The target was an S1 motif domain-containing protein from Flavobacteriales.

Target sequence: MKDDSKNQITITINSVDKETKQRRVNKFDTVVVRKEGIGYLMKTFDKVGQYVTDSTGSVKIRIDSSKICDISVSGLNVLGGDMYNPGYLKDGQEVNIEVISIENR

Starting nanobody (VHH), numbered sequentially along the chain: EVQVVESGGGLVQPGGSLRLSCAASGFSLSDPDIVLGWYRQAPGNQHERVAIIWGLGFTLYPDSVKGRFTISRDNAKNTGYLQMNSLKSEDTAVYYCATWRDTEDENSIGYWGQGTQVTVSS

Folding the sequences together gives this model.
């Protein structure tokens, strides 16, 4: 994986419990970043980073702002995530990603 | 060669139903590390996750579709599905199937289909 620094930005991800609206302090959630890529016959969905939130429930991550970007947050029996169009996120932005209980259907 | 192909989109009236299919080839959906997801994008909107299913059967839905959409997989047919009921005009979008491996490998590659159009209009 190669860092294309002209479109790389740093953002802060806050892991937030959707029900309580509170930041998930001292949970150390995993944040995974994937971005769209271009394969021969099919678009790819490339993992480009993995991070762990700190004691405040936050972590700084680097993303390629020129690509569709998927940011997933997971912890013990919780999951959340959002997807962002190119140009939507800005350098230095704080982003709350709400997580909910995993359900088996 | 690894591939996912969506099908089942179309024009439907509000309140109707559609079932989308995601045919996988080149890998097995029965692999417990494989995650399958459905995403959608309407013009002018962000891409939105609408359903995810893990290899062990856990599912995730946002509030906007919970209770109306059901993700499933048929491992024998290596195919994922999205059953969409009680469709609304705001469900109009291109729906994409994506699959990835939920592992620690920082350079793992997932795959994202070409999409299938769903239009909900009276």
């Amino acid at each position: 994986m190669k860092d294309d620094s002209k479109n790389q930005i740093t953002i802060t991800i806050n892991s937030v419990d959707k029900e309580t609206k509170q930041r998930r302090v001292n949970k150390f959630d995993t944040v995974v970043v994937r971005k769209e890529g271009i394969g021969y016959l099919m678009k790819t969905f490339d993992k480009v980073g993995q991070y762990v939130t700190d004691s405040t429930g936050s972590v700084k991550i680097r993303i390629d702002s020129s690509k569709i970007c998927d940011i997933s947050v997971s912890g013990l029996n919780v999951l959340g995530g959002d997807m962002y169009n190119p140009g939507y996120l800005k350098d230095g932005q704080e982003v709350n990603i709400e997580v909910i209980s995993i359900e088996n259907r | 060669e690894v591939q996912v192909v969506e099908s089942g989109g179309g024009l439907v009236q509000p309140g109707g139903s559609l079932r989308l299919s995601c045919a996988a080839s080149g890998f097995s959906l029965s692999d417990p590390d494989i995650v399958l997801g459905w995403y959608r994008q309407a013009p002018g909107n962000q891409h939105e996750r609408v359903a995810i299913i893990w290899g062990l059967g856990f599912t995730l839905y946002p509030d906007s579709v919970k209770g109306r959409f059901t993700i499933s997989r048929d491992n024998a047919k290596n195919t994922g599905y999205l059953q969409m009921n009680s469709l609304k005009s705001e469900d109009t979008a291109v729906y994409y199937c994506a699959t990835w491996r939920d592992t620690e490998d920082e350079n793992s590659i997932g795959y994202w289909g070409q999409g299938t159009q769903v239009t909900v209009s009276s």

None of these binders was made or assayed, so every structure and binding effect described is a prediction.

Following the edit of Gly110 to Pro in the binder's CDR3, predicted binding to the target was sharply reduced. Gly110 had formed a backbone-to-backbone hydrogen bond with Phe45, on a strand of the target, and the candidate could not be placed reliably. Proline lacks an amide hydrogen and restricts the backbone, so it probably suited this pairing poorly.

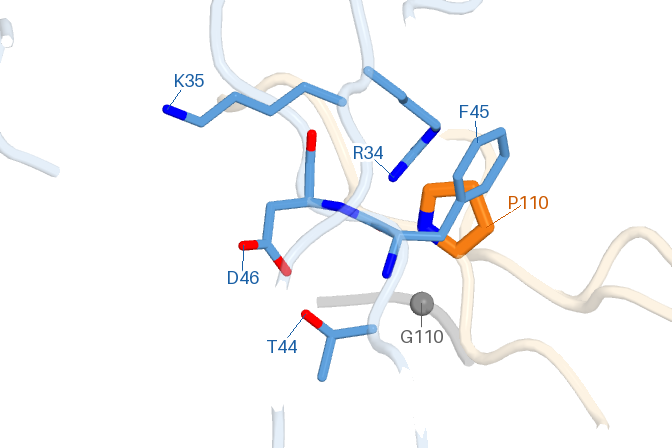
Gly110 to Pro, laid onto the earlier pose near target Arg34, Thr44, Phe45 and Asp46, with the old residue in gray, the new one in orange and the target in blue. In every panel, a dashed line is a polar contact in that particular model; the discussion ignores those that don't recur across predictions.

For Phe58 to Gly in CDR2, with Glu104 to Tyr and Tyr111 to Ile in CDR3, the computed call was weakened binding relative to the running best. Phe58 had rested against target Ile102 and Tyr111 against target Met42 and Thr44, while Glu104 had only grazed target Lys47 and Gln50. No dependable complex emerged. Losing two aromatic contacts may have mattered, but the three edits could not be separated.

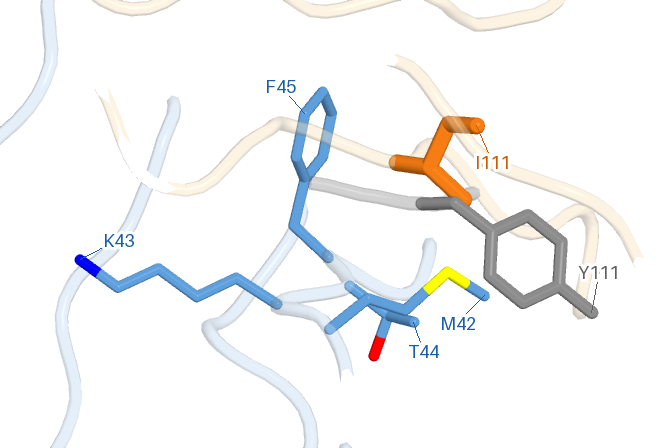
Tyr111 to Ile, with target Met42, Lys43, Thr44 and Phe45.

Glu106 to Val, Ser108 to Thr and Gly110 to Arg, all in CDR3, were a probable impairment to modelled binding. Ser108 and Gly110 had paired with the backbone of target Lys47 and Phe45, respectively, whereas Glu106 had made only glancing contact. The candidate's position on the target was uncertain. Extra bulk along the paired stretch was a plausible cause.

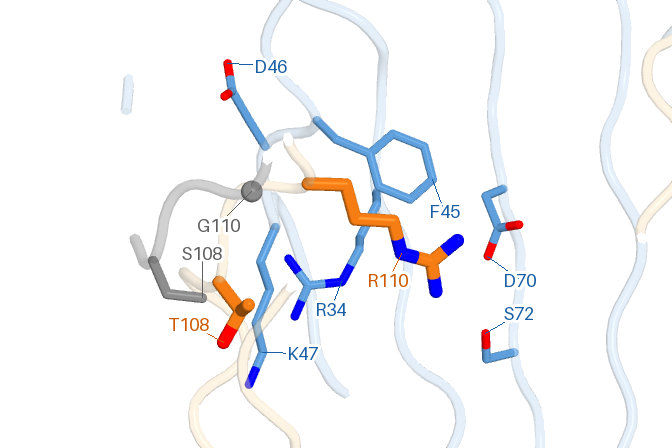
Gly110 to Arg and Ser108 to Thr, laid onto the earlier pose near target Arg34, Phe45, Lys47 and Asp70.

For the binder carrying Gly110 to Ala alone, predicted association with the target was disfavored relative to the running best. Where glycine had bonded to the backbone of target Phe45, one added methyl group left no well-defined binding mode. This suggested that the position had little room for a side chain, or needed a backbone shape that glycine adopts most easily.

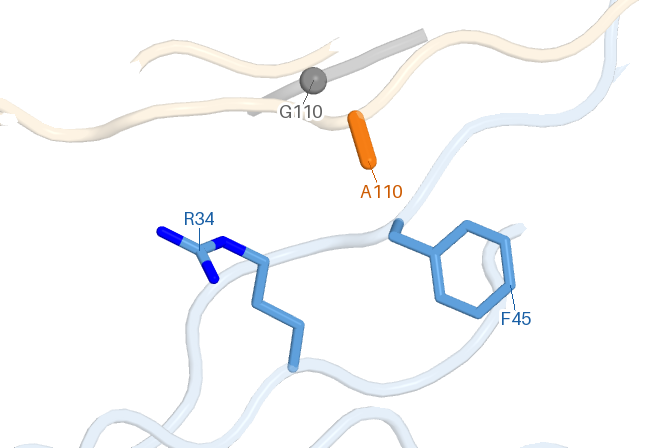
Gly110 to Ala, with target Arg34 and Phe45.

The candidate with Phe58 to Lys and Tyr111 to Ile was expected to bind more weakly than the running best. It gave up the rings that had lain against target Ile102, Met42 and Thr44, and its own contacts could not be established. A charged lysine seemed a poor partner for the hydrophobic Ile102, although neither edit was tried alone.

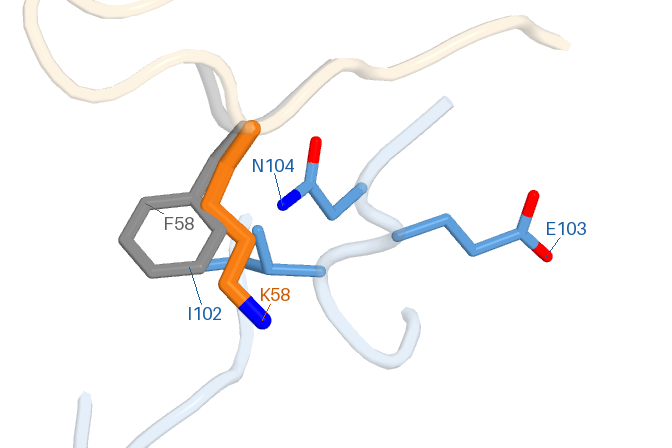
Phe58 to Lys, laid onto the earlier pose near target Ile102, Glu103 and Asn104.

Following Tyr111 to Val, predicted binding was essentially unaltered. Valine kept the contact with target Met42 but not the one with Thr44, and binder Val4 also lost touch with Met42. A smaller hydrophobic side chain apparently sufficed here. The edit was not carried forward.

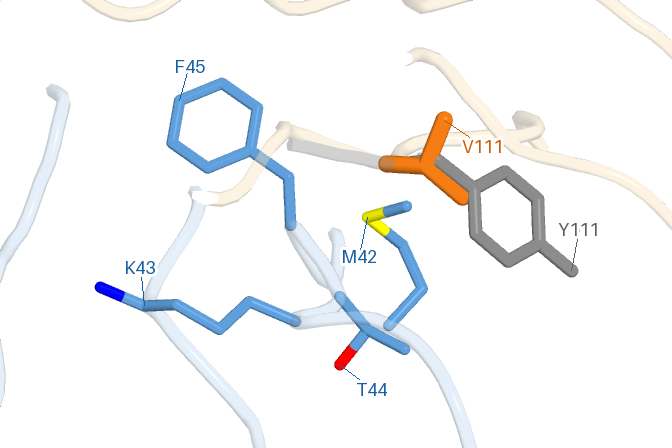
Tyr111 to Val, with target Met42, Lys43, Thr44 and Phe45.

For Gly110 to Glu with Tyr111 to Asn, the computed call was greatly weakened binding relative to the running best. The original pair had supplied the backbone bond to target Phe45 and the packing against target Met42 and Thr44, and the new pair gave no trustworthy arrangement. The result fitted a need for glycine at 110, though a polar asparagine beside Met42 may have added to the cost.

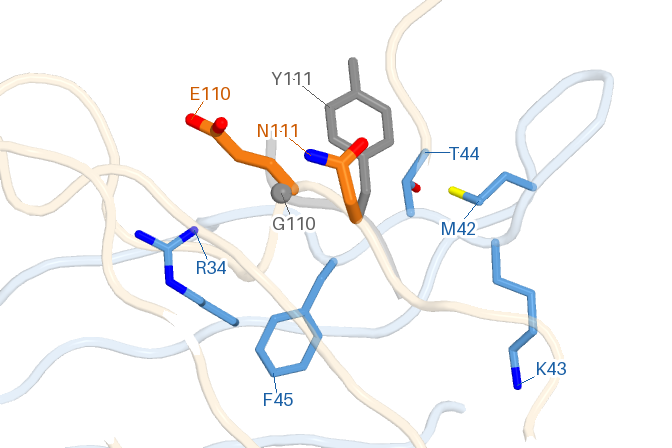
Gly110 to Glu and Tyr111 to Asn, laid onto the earlier pose near target Arg34, Met42, Thr44 and Phe45.

Ile109 to Arg in CDR3 was a probable improvement in modelled binding. Isoleucine had leaned on target Thr44. Arginine kept that contact and also reached target Asp46, lying against it and forming a salt bridge. Its long aliphatic stem likely stood in for isoleucine while its positive tip engaged the nearby acid. This candidate became the running best.

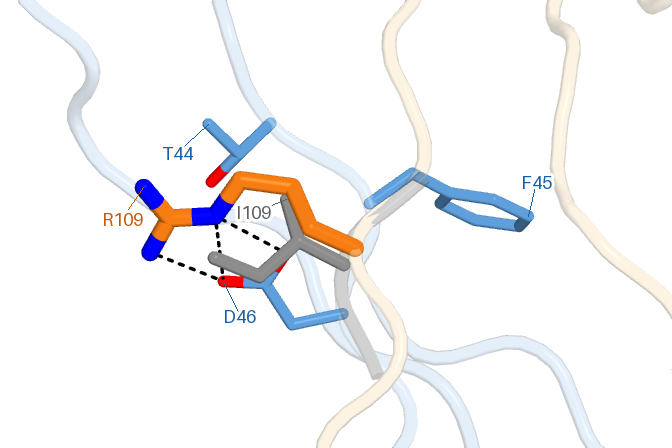
Ile109 to Arg, with target Thr44, Phe45 and Asp46.

For the binder carrying Phe58 to Trp, predicted association was on par with the running best. Tryptophan sat against target Ile102 just as phenylalanine had, and the larger ring found no additional partner. Phe58 stayed.

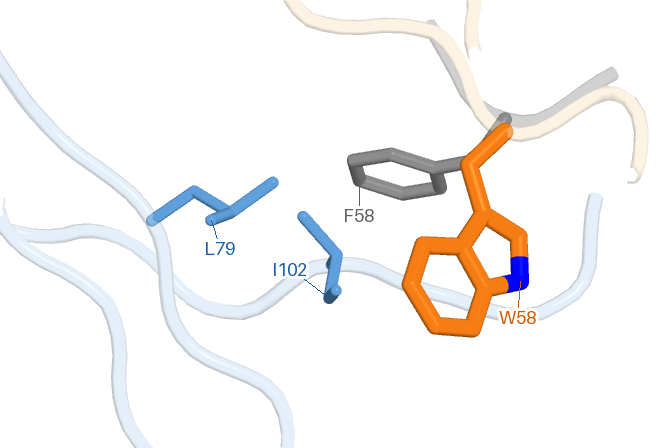
Phe58 to Trp, with target Leu79 and Ile102.

The candidate with Trp100 to Asp and Glu104 to Thr, both in CDR3, was expected to bind far more weakly than the running best. Trp100 had lain against target Arg34 and Phe45, and in the running best Glu104 had hydrogen-bonded to target Gln50. The candidate could not be located on the target with confidence. An indole offers a broad face to both arginine and phenylalanine, which a small acid probably could not replace, but the change at 104 may also have contributed.

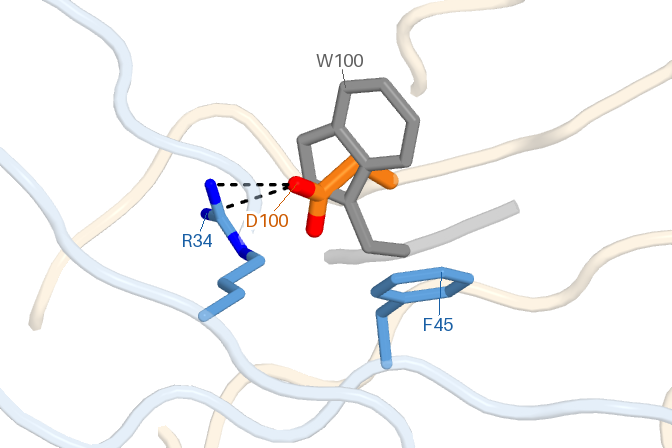
Trp100 to Asp, with target Arg34 and Phe45.

Following Glu104 to Leu and Gly110 to Arg, predicted binding was greatly reduced. Leucine's side chain could not reproduce the hydrogen bond to target Gln50, and arginine put bulk where glycine had paired with target Phe45. Without a reliable structure, both remained possible explanations, the second in keeping with the earlier edits at 110.

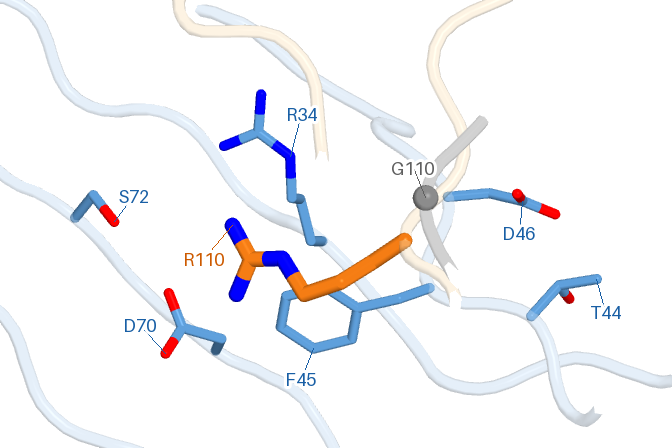
Gly110 to Arg, laid onto the earlier pose near target Arg34, Phe45, Asp46 and Asp70.

For Leu56 to Asp and Phe58 to Leu in CDR2, with Asp105 to Glu in CDR3, the computed call was improved binding relative to the running best. Leu58 kept the contact with target Ile102 and added one with target Arg105, while position 56 had no persistent partner before or after. Binder Glu105 only brushed target Lys47, where Asp105 had made a backbone hydrogen bond, and binder Trp112 lost a hydrogen bond to the backbone of target Thr44. These mixed changes did not readily explain the gain, though an acid near Arg105 may have helped. All three edits passed into the new running best.

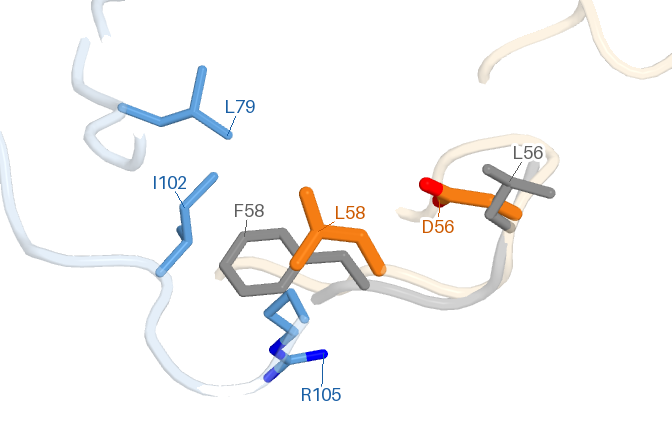
Phe58 to Leu and Leu56 to Asp, with target Leu79, Ile102 and Arg105.

Leu58 to Phe with Thr59 to Ala, both in CDR2, was a probable improvement in predicted binding. The restored phenylalanine touched target Ile102 and Arg105, as leucine had. Thr59 had skimmed Arg105, and Ala59 made no lasting contact. Elsewhere, binder Val4, Leu60 and Trp112 gained contacts with target Met42, Leu79 and Ile68, respectively. The binder may have settled more snugly as a whole, but neither edit could be credited alone. This candidate became the running best.

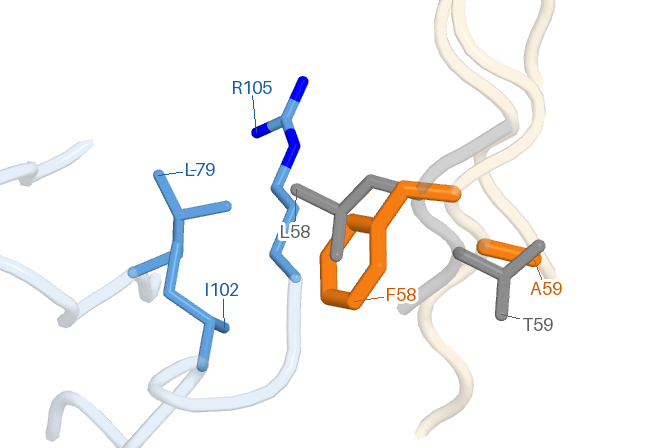
Leu58 to Phe and Thr59 to Ala, with target Leu79, Ile102 and Arg105.

For the binder carrying Ser108 to Lys and Gly110 to Lys, modelled association was strongly disfavored relative to the running best. Both backbone pairings, with target Lys47 and Phase45, survived. Lys108 also packed against Lys47, Lys110 formed a salt bridge with target Asp70, and binder Gln41 and Asn107 gained hydrogen bonds. However, Lys110 pressed against the like-charged target Arg34. Binder Glu1 and Val4 lost their contacts with target Leu41 and Met42, and binder His47 lost its backbone hydrogen bond to target Asn85. Repulsion and a disturbed fit seemed to outweigh the added contacts.

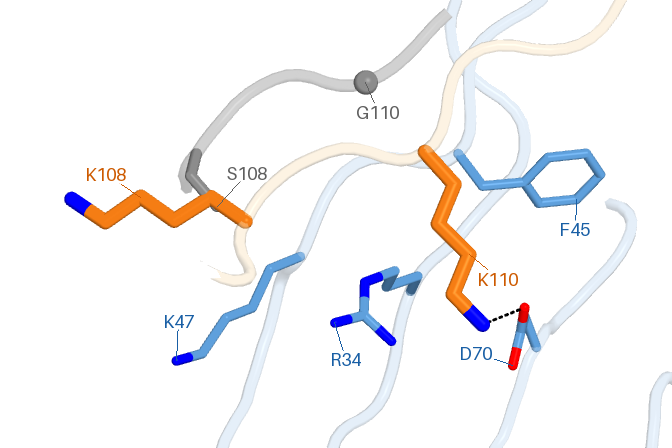
Ser108 to Lys and Gly110 to Lys, with target Arg34, Phe45, Lys47 and Asp70.

The candidate with Arg101 to Ser, Glu106 to Thr and Ser108 to Gly, all in CDR3, was expected to bind much more weakly than the running best. Position 101 lost its backbone hydrogen bond to target Arg34, position 108 lost its pairing with target Lys47, and the faint contacts at 106 disappeared. Binder Trp100 also came away from target Arg34 and Phe45, and binder Arg49 lost its hydrogen bond to target Ser72. The replaced side chains may have held the loop in shape, even where the backbone did the bonding.

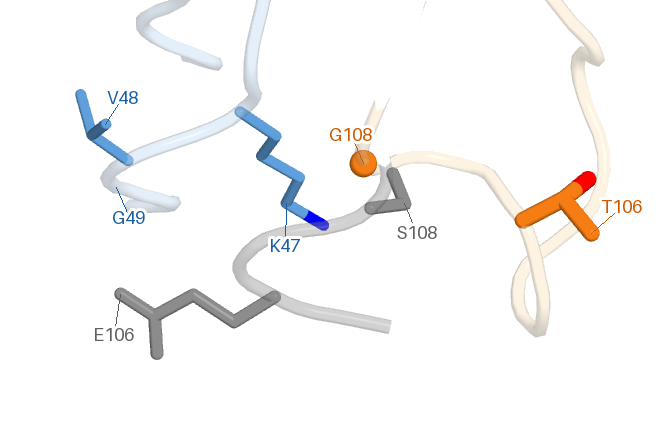
Ser108 to Gly and Glu106 to Thr, with target Lys47, Val48 and Gly49.

Following Asp56 to Gln, Glu105 to Ala and Arg109 to Tyr, predicted binding was severely reduced. In the running best, Asp56 had come to form a salt bridge with target Arg105, and Arg109 held another with target Asp46, while binder Glu105 scarcely met target Lys47. The candidate yielded no credible complex. Neutral replacements could sustain neither bridge, which was the likeliest explanation.

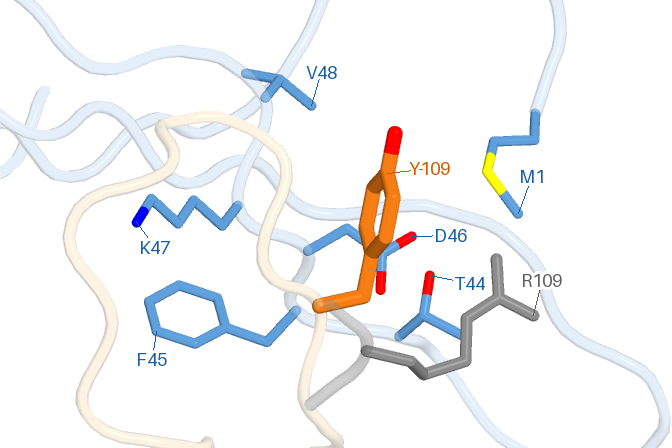
Arg109 to Tyr, laid onto the earlier pose near target Thr44, Phe45, Asp46 and Lys47.

The best design overall was the candidate that introduced Leu58 to Phe and Thr59 to Ala. It differed from the start by Leu56 to Asp, Thr59 to Ala, Asp105 to Glu and Ile109 to Arg. It was predicted to bind far better than the start, with a confidently modelled interface.

Final sequence: EVQVVESGGGLVQPGGSLRLSCAASGFSLSDPDIVLGWYRQAPGNQHERVAIIWGDGFALYPDSVKGRFTISRDNAKNTGYLQMNSLKSEDTAVYYCATWRDTEEENSRGYWGQGTQVTVSS

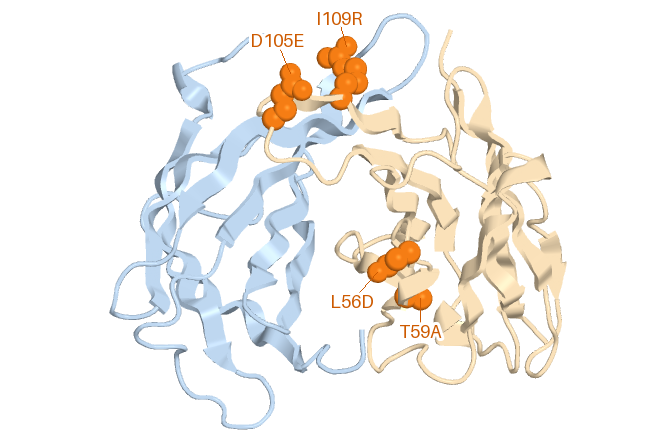
The whole final complex, with the target in pale blue, the binder in pale orange and the side chains that differ from the start as orange spheres.

The predictions favored a binder whose CDR3 ran along a target strand, with the backbones of Ser108, Gly110 and the adjoining framework residue Trp112 paired to target Lys47, Phe45 and Lys43. They favored glycine at 110, arginine at 109 to reach target Asp46, and retention of Trp100 against target Arg34 and Phe45. Position 111 accepted either tyrosine or valine against target Met42. In CDR2, the preferred combination had an acid at 56 near target Arg105, alanine at 59 and a hydrophobic residue at 58 against target Ile102, where tryptophan offered nothing over phenylalanine. The framework supplied further contacts that no candidate probed, including binder Tyr39 and His47 on target Met83, binder Gln46 on target Asn85 and Tyr88, and salt bridges from binder Arg49 and Asp63 to target Asp70 and Lys18.

The predictions disfavored every candidate with a side chain at 110, even a methyl group. On the less direct evidence of combined edits, they also argued against glycine or lysine at 58, a small acid at 100, trimming Arg101 and Ser108 together, and removing the charges at 56 and 109.